# Side-chain swaps in a minibinder against CyaY

The binder covered a sheet of strands on CyaY, an iron donor protein from Pseudomonadota, along with the adjoining loops. This surface combines exposed nonpolar side chains, including a tryptophan and an isoleucine, with polar groups and a positively charged lysine and arginine. The 85-residue minibinder met it with two helices. All structures and outcomes were computed, and none was tested experimentally.

Target sequence: MSENNFDLIAENAIQAIMDKMENAEGAEDMELDLINGVLQAGFEDGSKIIINKQSPARQIWLASPLGPAHFSFDAESQSWRDDRSGEVLERVLERAMSQKLGTTIRLD

Starting binder sequence: PPKPLKGLSPEERKEEKARRMYEVLLEAIEGGNYDAALFIMDIMMDLEDGKMTKEVLKKRIKKLPKGERKSNKKMIEKLLEIMEQ

Structure prediction before any mutation:
């Protein structure tokens, strides 16, 4: 995948993720910001989930209280998958958000 | 004062180092320093994978442009202190 094509796909993915997180039922105590391409979800205890593209690696990078993760786009499933576990990005987000918000969060 | 990691298992030491690096990451984000944030996120991944040592971190820092090392001196000192223990 070219870097220009990756940038477009990743930026659109991050926006779509932000939209899902904004609409998530039970996430009223979470603050979302997208600043200079960095998606930040902030919680009342000061912790954050950080999501950013990393164009040289063709990846979306995530950091949360649960740890770091790198995701590559899988064309067959049309999903972003953890390059170590194969876990889908939205599933990782649900787990991190659910832990911080104390309720089961769904991103669909 | 920094809390010593003495007495922790190797896995507990790795987890505590990751937790401390996460705090440095939050500081970089709050300060709008997103290039530093990406650097820290990369370091945290290698730490989780068992690939991070003080020597590896020093090599990564030397690859940064000198101006970047200078403007991020406080962050770099914190990262090195974490790996000292």
């Amino acid at each position: 995948m070219s870097e220009n094509n990756f940038d477009l796909i990743a930026e659109n993915a991050i926006q779509a993720i932000m939209d899902k997180m904004e609409n998530a039922e039970g996430a009223e105590d979470m603050e979302l910001d997208l600043i200079n391409g960095v998606l930040q979800a902030g919680f009342e205890d000061g912790s954050k989930i950080i999501i950013n593209k990393q164009s040289p690696a063709r990846q979306i990078w995530l950091a949360s209280p649960l740890g770091p993760a790198h995701f590559s786009f899988d064309a067959e499933s049309q999903s972003w998958r953890d390059d170590r576990s194969g876990e889908v990005l939205e599933r990782v987000l649900e787990r991190a958000m659910s832990q911080k918000l104390g309720t089961t969060i769904r991103l669909d | 004062p920094p809390k010593p990691l003495k007495g922790l298992s190797p896995e507990e030491r790795k987890e505590e180092k990751a937790r401390r690096m996460y705090e440095v990451l939050l500081e970089a984000i709050e300060g709008g320093n997103y290039d530093a944030a990406l650097f820290i996120m990369d370091i945290m991944m290698d730490l989780e994978d068992g690939k991070m040592t003080k020597e590896v971190l020093k090599k990564r820092i030397k690859k940064l442009p000198k101006g970047e090392r200078k403007s991020n001196k406080k962050m770099i000192e914190k990262l090195l202190e974490i790996m000292e223990q």

Every swap was in the binder. Each variant was built from and compared with the running best, initially the starting design, and only improvements were carried forward.

## Helix 2 near the target's Pro68

Met45Leu + Glu48Asp altered two neighbors: Met45 lay against the target's Pro68, Ala69, His70 and Arg84, while Glu48 touched Pro68 and formed a salt bridge with Arg84. The variant was predicted to bind more loosely than the running best. It had no reliable bound position, and neither swap could be singled out.

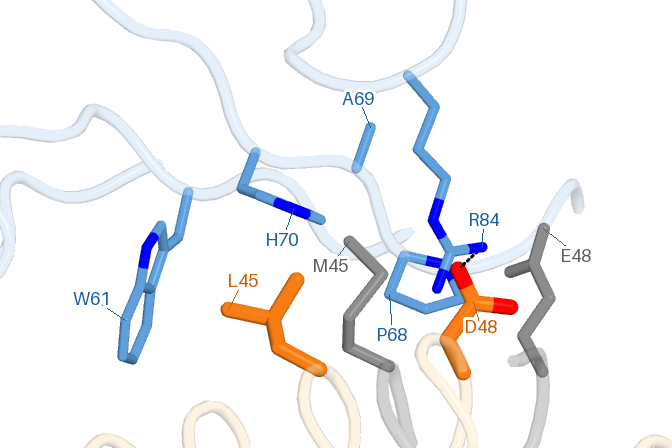
Met45Leu + Glu48Asp near the target's Pro68 and Arg84, with old side chains gray, new ones orange and target residues blue. Dashes in these pictures mark polar contacts in a single prediction; a bond that most other predictions lack is treated as absent in the text.

Glu30Met + Met45Phe removed the charge paired with the target's Lys48 and put a ring beside its Pro68 and His70. The modelled grip was looser than before. Its placement was uncertain, but either the missing charge or the rigid bulk could have contributed.

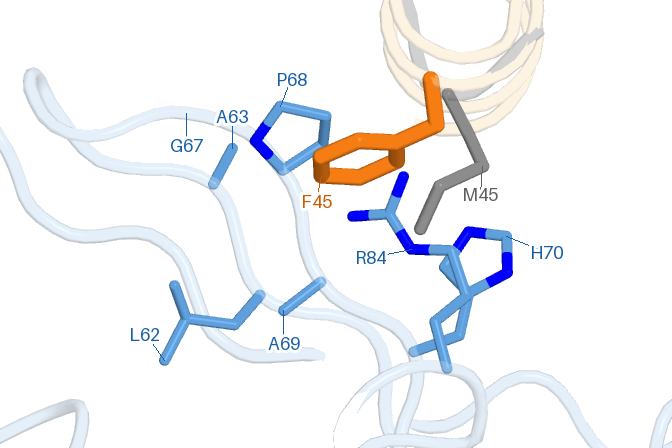
Met45Phe, overlaid on the earlier pose, near the target's Pro68, His70 and Arg84.

Met45Leu alone changed the side chain lying across the target's Pro68, Ala69, His70 and Arg84. With it installed, the design was expected to be an inferior binder. No dependable complex emerged; in this background, branched leucine may have fitted less readily than flexible methionine.

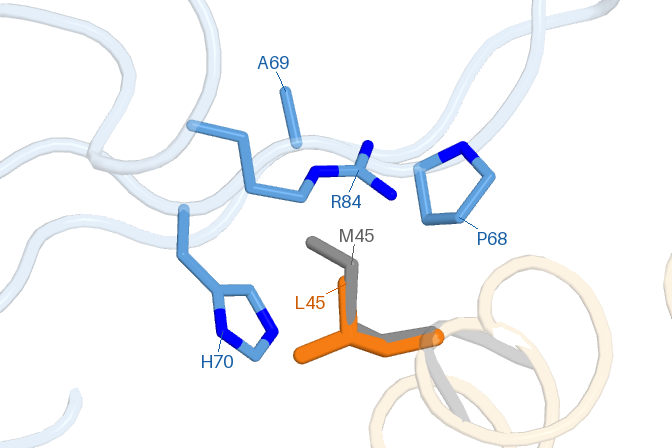
Met45Leu, overlaid on the earlier pose, beside the target's Pro68, Ala69, His70 and Arg84.

Asp35Glu + Met45Leu repeated that swap and lengthened Asp35, which had no steady target partner. Predicted affinity fell sharply, and the binding geometry was unresolved. Asp35Glu apparently added to the penalty, for reasons the contacts did not reveal.

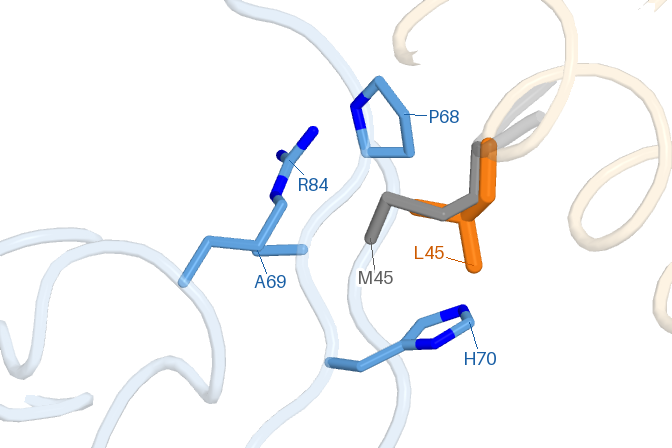
Met45Leu from this pair, overlaid on the earlier pose, near the target's Pro68 and His70.

## Both helices across the sheet

Leu38Gly removed a side chain that rested on the target's Asn52. Carrying it, the binder formed a weaker computed interaction than the running best and could not be placed with confidence. Lost packing or a more flexible helix may have mattered in this background.

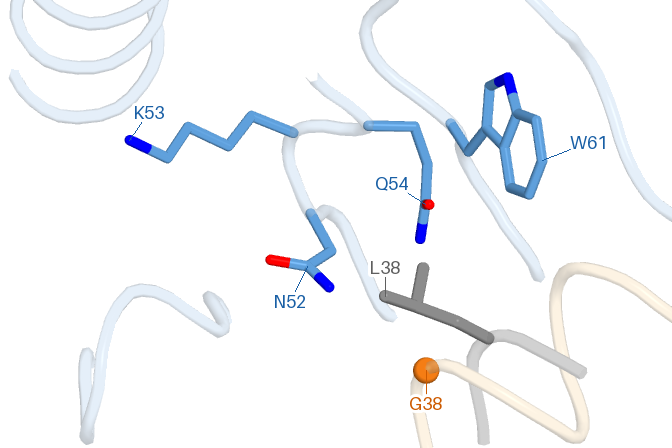
Leu38Gly near the target's Asn52, Gln54 and Trp61.

Ile29Arg + Glu30Gln changed helix 1, where Ile29 touched the target's Gln40, Lys48 and Ile50, and Glu30 paired with that lysine. Were the pair adopted, the target was predicted to be held far more weakly. No trustworthy contacts were obtained, but adding a positive charge while removing a negative one beside a lysine was plausibly unfavorable.

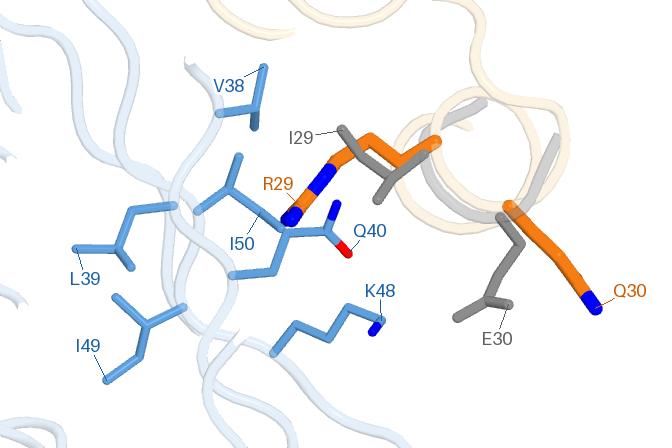
Ile29Arg + Glu30Gln, overlaid on the earlier pose, near the target's Gln40, Lys48 and Ile50.

Tyr34Phe took the hydroxyl off a ring lying against the target's Ile35, Asn36 and Val38. The prediction flagged it as probably looser than the running best. Its position was unsettled, though the hydroxyl may have suited this partly polar patch.

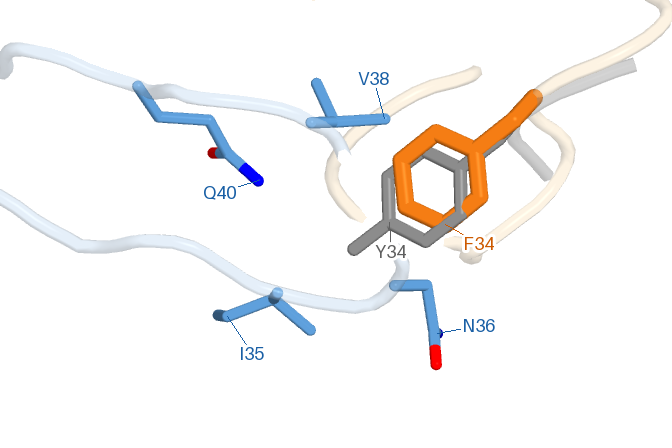
Tyr34Phe beside the target's Ile35, Asn36, Val38 and Gln40.

Tyr22Met + Met41Leu affected both helices. Tyr22 hydrogen-bonded to the backbone of the target's Lys48 and touched its Ser64 and Pro65, while Met41 covered the target's Trp61, Leu62 and Ala63. The computed grip was much looser than before, with no clear docking arrangement. Methionine cannot reproduce tyrosine's hydrogen bond, although the leucine could also have been responsible.

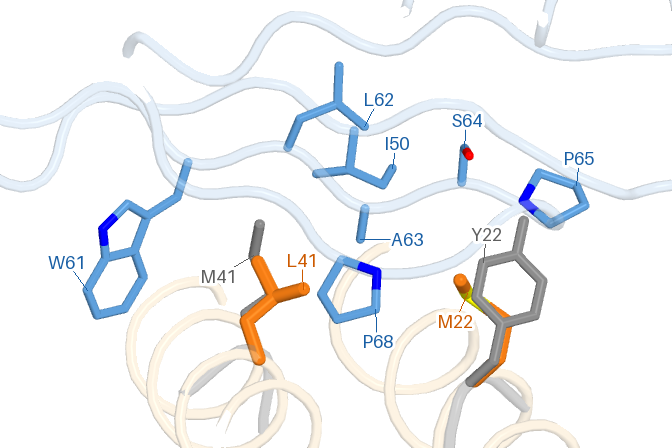
Tyr22Met + Met41Leu, overlaid on the earlier pose, near the target's Trp61, Ser64 and Pro65.

Tyr34Trp + Asp42Lys enlarged the ring at the target's Ile35, Asn36 and Val38 and reversed a charge against its Trp61. With both installed, the design was predicted to be a far inferior binder. Without a reliable complex, crowding and charge reversal both remained possible causes.

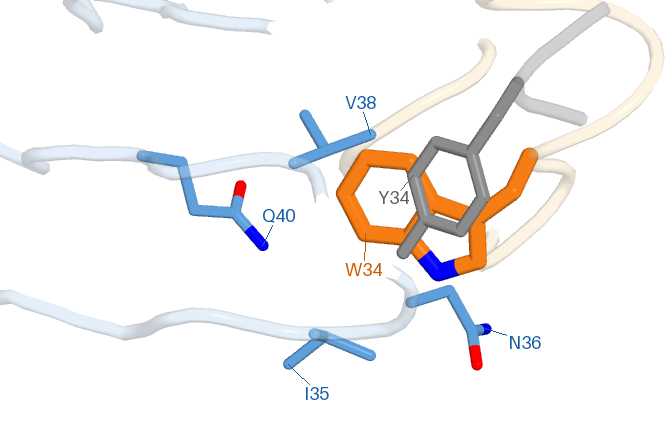
Tyr34Trp beside the target's Ile35, Asn36 and Val38.

Leu26Ile + Met45Lys changed one residue touching the target's Lys48 and another spanning its Pro68, Ala69, His70 and Arg84. Computed affinity dropped steeply, and no convincing placement was found. The new lysine may have been repelled by the target's Arg84, and isoleucine generally suits helices less well than leucine.

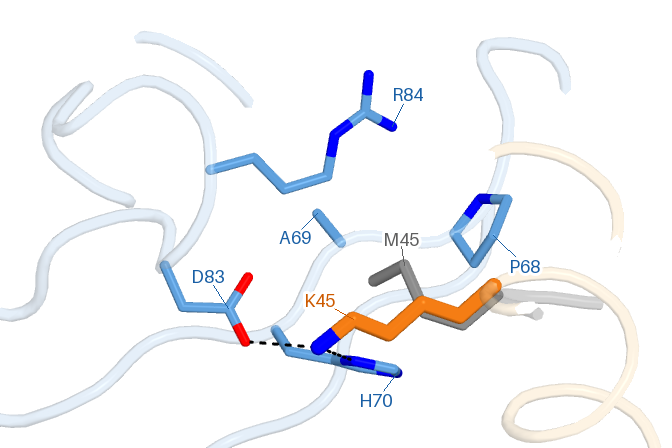
Met45Lys near the target's His70, Asp83 and Arg84.

## Around the target's Asn52 and Ile50

Leu38Glu put an acid where leucine had met the target's Asn52. The modelled interaction was weaker than that of the running best. The new contacts were uncertain, but partly burying a charge could have been costly.

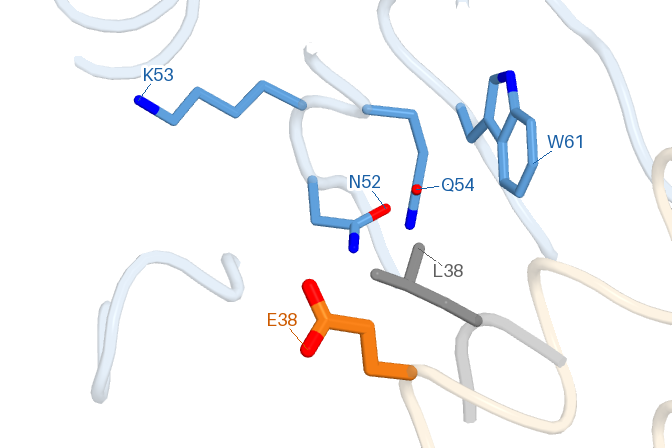
Leu38Glu near the target's Asn52, Lys53 and Trp61.

Glu30Gln + Leu38Arg neutralized the partner of the target's Lys48 and placed a positive charge by its Asn52. Had they been adopted, the expected hold on the target would have weakened. The binder had no well-defined position. Charge of either sign may suit position 38 poorly, although losing the salt bridge could also explain this result.

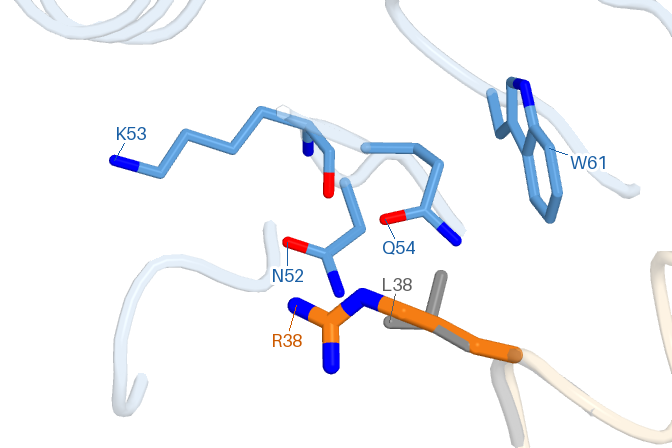
Leu38Arg, overlaid on the earlier pose, near the target's Asn52, Lys53 and Trp61.

Ile29Val trimmed one carbon from the side chain against the target's Gln40, Lys48 and Ile50. It was flagged as probably tighter in the prediction and became the running best. Val29 retained contact with Gln40 and Ile50, the binder's Leu25 now also reached Ile50, and its Tyr34 left the target's Ile35. The smaller side chain may have let helix 1 settle closer to the sheet.

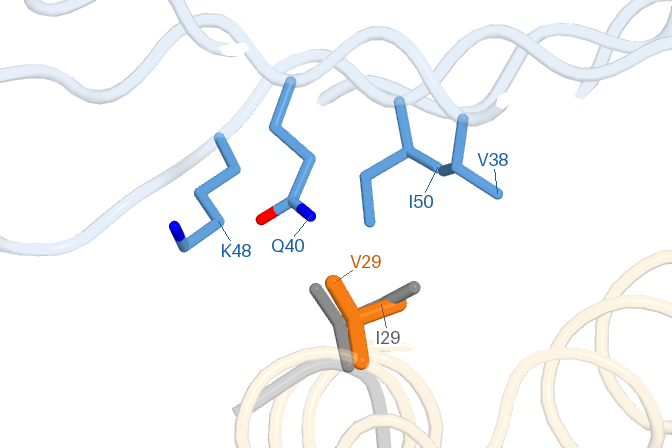
Ile29Val beside the target's Gln40, Lys48 and Ile50.

## Around the target's Trp61

Asp42Gly + Met45Leu removed the acid against the target's Trp61 and shortened the residue on its Pro68, Ala69, His70 and Arg84. The predicted grip was far tighter than before, and both swaps joined Val29 in the running best. Gly42 only grazed Trp61, while Leu45 gained that ring and gave up Arg84. The binder's Met41 reached the target's Ile50, and its Tyr34 regained the target's Ile35. Since Met45Leu alone had been unfavorable, removing the aspartate may have made room for leucine to meet the tryptophan, though Val29 could also have helped.

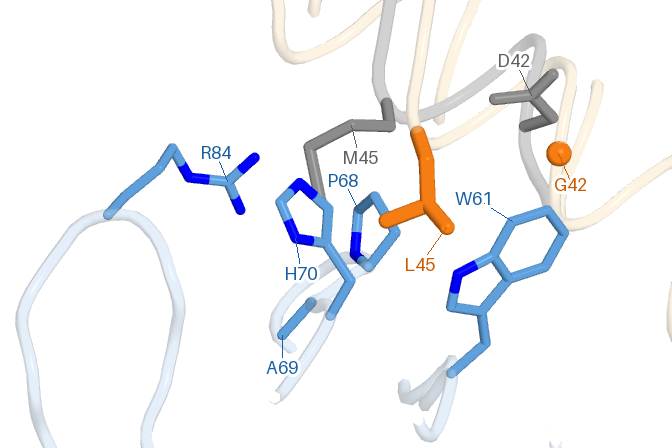
Asp42Gly + Met45Leu near the target's Trp61, Pro68 and His70.

Met41Phe introduced a ring where methionine touched the target's Ile50, Trp61, Leu62 and Ala63. With it installed, the design was modelled as an inferior binder. Phe41 kept those partners and added the target's Asn52, but the binder's Val29 and Leu38 lost touch with Ile50 and Trp61, respectively. The ring may have propped its neighbors away from the sheet.

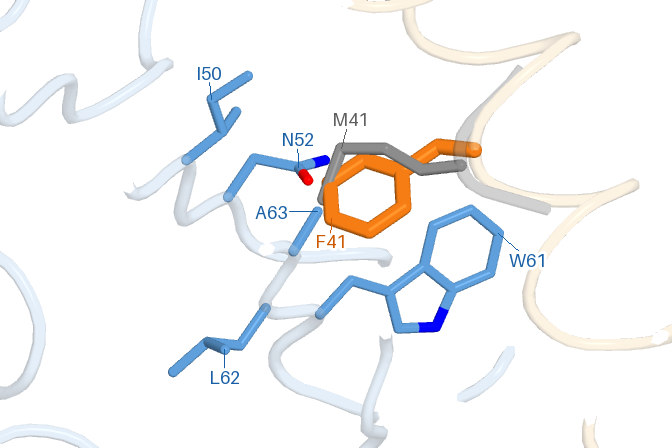
Met41Phe among the target's Ile50, Asn52 and Trp61.

Leu26Ile + Leu45Met reshaped the residue on the target's Lys48 and restored methionine against its Trp61, Pro68, Ala69 and His70. Predicted affinity went down sharply. Both positions kept their partners, but the binder's Val29 lost the target's Gln40, and its Leu38 lost the target's Trp61. Either swap might have shifted the helices, though these small changes hardly explained so large a decline.

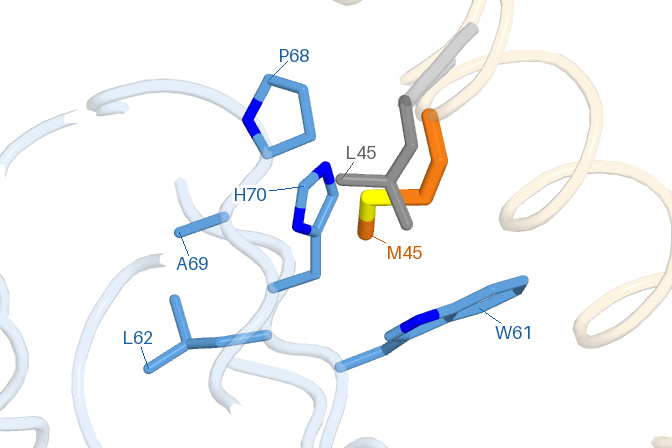
Leu45Met beside the target's Trp61, Pro68 and His70.

Tyr22Ala + Met41Leu removed the tyrosine bonded to the target's Lys48 backbone and replaced the methionine over its Ile50 and Trp61. The computed interaction was much weaker than that of the running best, with no credible bound arrangement. As with Tyr22Met + Met41Leu, at least one original residue appeared important, but their roles could not be separated.

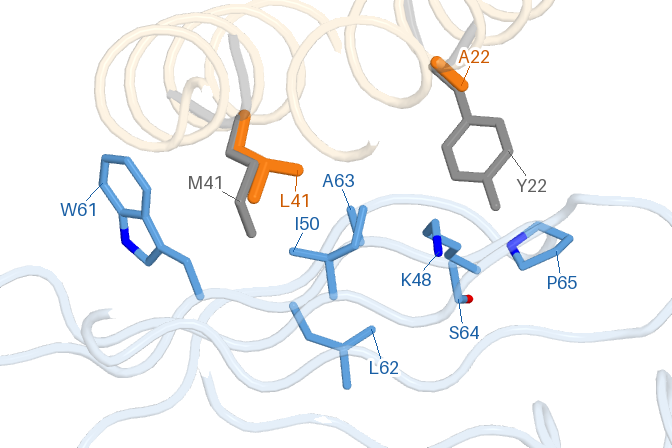
Tyr22Ala + Met41Leu, overlaid on the earlier pose, near the target's Lys48, Trp61 and Pro65.

## The edges of the interface

Asn33Arg + Glu48Asp changed a loop residue with no steady target contact and shortened an acid that by then touched only the target's Pro68. With the pair adopted, the target was predicted to be held more tightly, and this became the running best. Asp48 kept Pro68 and formed a salt bridge with the target's Arg84, while Arg33 found no lasting partner. The binder's Glu30 regained its bridge to the target's Lys48, and its Tyr34 lost a hydrogen bond to the target's Gln40. Better charge pairing was a plausible cause, although an indirect effect of Arg33 was not excluded.

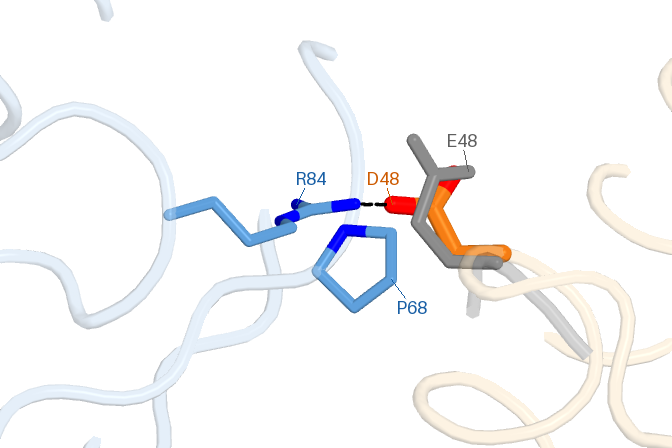
Glu48Asp beside the target's Pro68 and Arg84.

Tyr34Phe + Leu38Gly altered the ring on the target's Ile35, Asn36 and Val38 and removed the side chain on its Asn52 and Trp61. Predicted binding was about the same as for the running best, which was retained. Phe34 kept the ring's partners, Gly38 only brushed the target's Asn52, Gln54 and Trp61, and the binder's Glu30 lost its salt bridge. Each swap had been unfavorable in the starting design, so improved packing elsewhere may have made them tolerable.

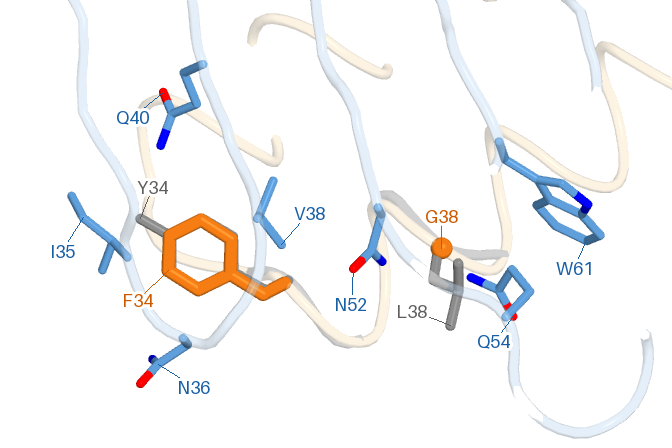
Tyr34Phe + Leu38Gly near the target's Ile35, Val38, Asn52 and Trp61.

## The whole interface

The overall best design carried Ile29Val + Asn33Arg + Asp42Gly + Met45Leu + Glu48Asp. It had a confidently modelled interface and was predicted to bind far better than the start.

Final binder sequence: PPKPLKGLSPEERKEEKARRMYEVLLEAVEGGRYDAALFIMGIMLDLDDGKMTKEVLKKRIKKLPKGERKSNKKMIEKLLEIMEQ

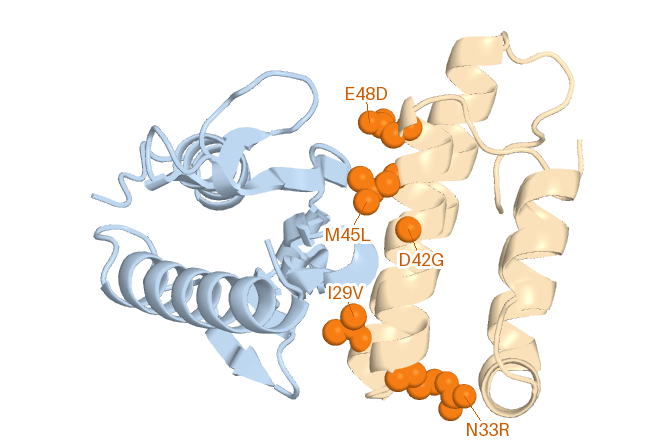
The final complex, with the target pale blue, the binder pale orange and side chains that differ from the start as orange spheres.

The predictions favored compact nonpolar coverage of the target's Ile50, Trp61 and Pro68, supplied by the binder's Leu25, Val29, Met41, Met44 and Leu45. Valine was preferred to isoleucine at 29 and methionine to phenylalanine at 41, while leucine at 45 was favored only alongside Gly42 and Val29. Around this core, the favored design used Tyr22, Leu26 and Glu30 to engage the target's Lys48, and acids at binder positions 48 and 49 to pair with the target's Arg84. Tyrosine at 34 and leucine at 38 mattered initially, but later tolerated joint replacement by phenylalanine and glycine.

The predictions disfavored a ring at binder position 41 and an acid at 38. They also disfavored variants that put a positive charge at 29, 38, 42 or 45, or replaced Tyr22 and Met41 together, although that evidence came only from paired swaps.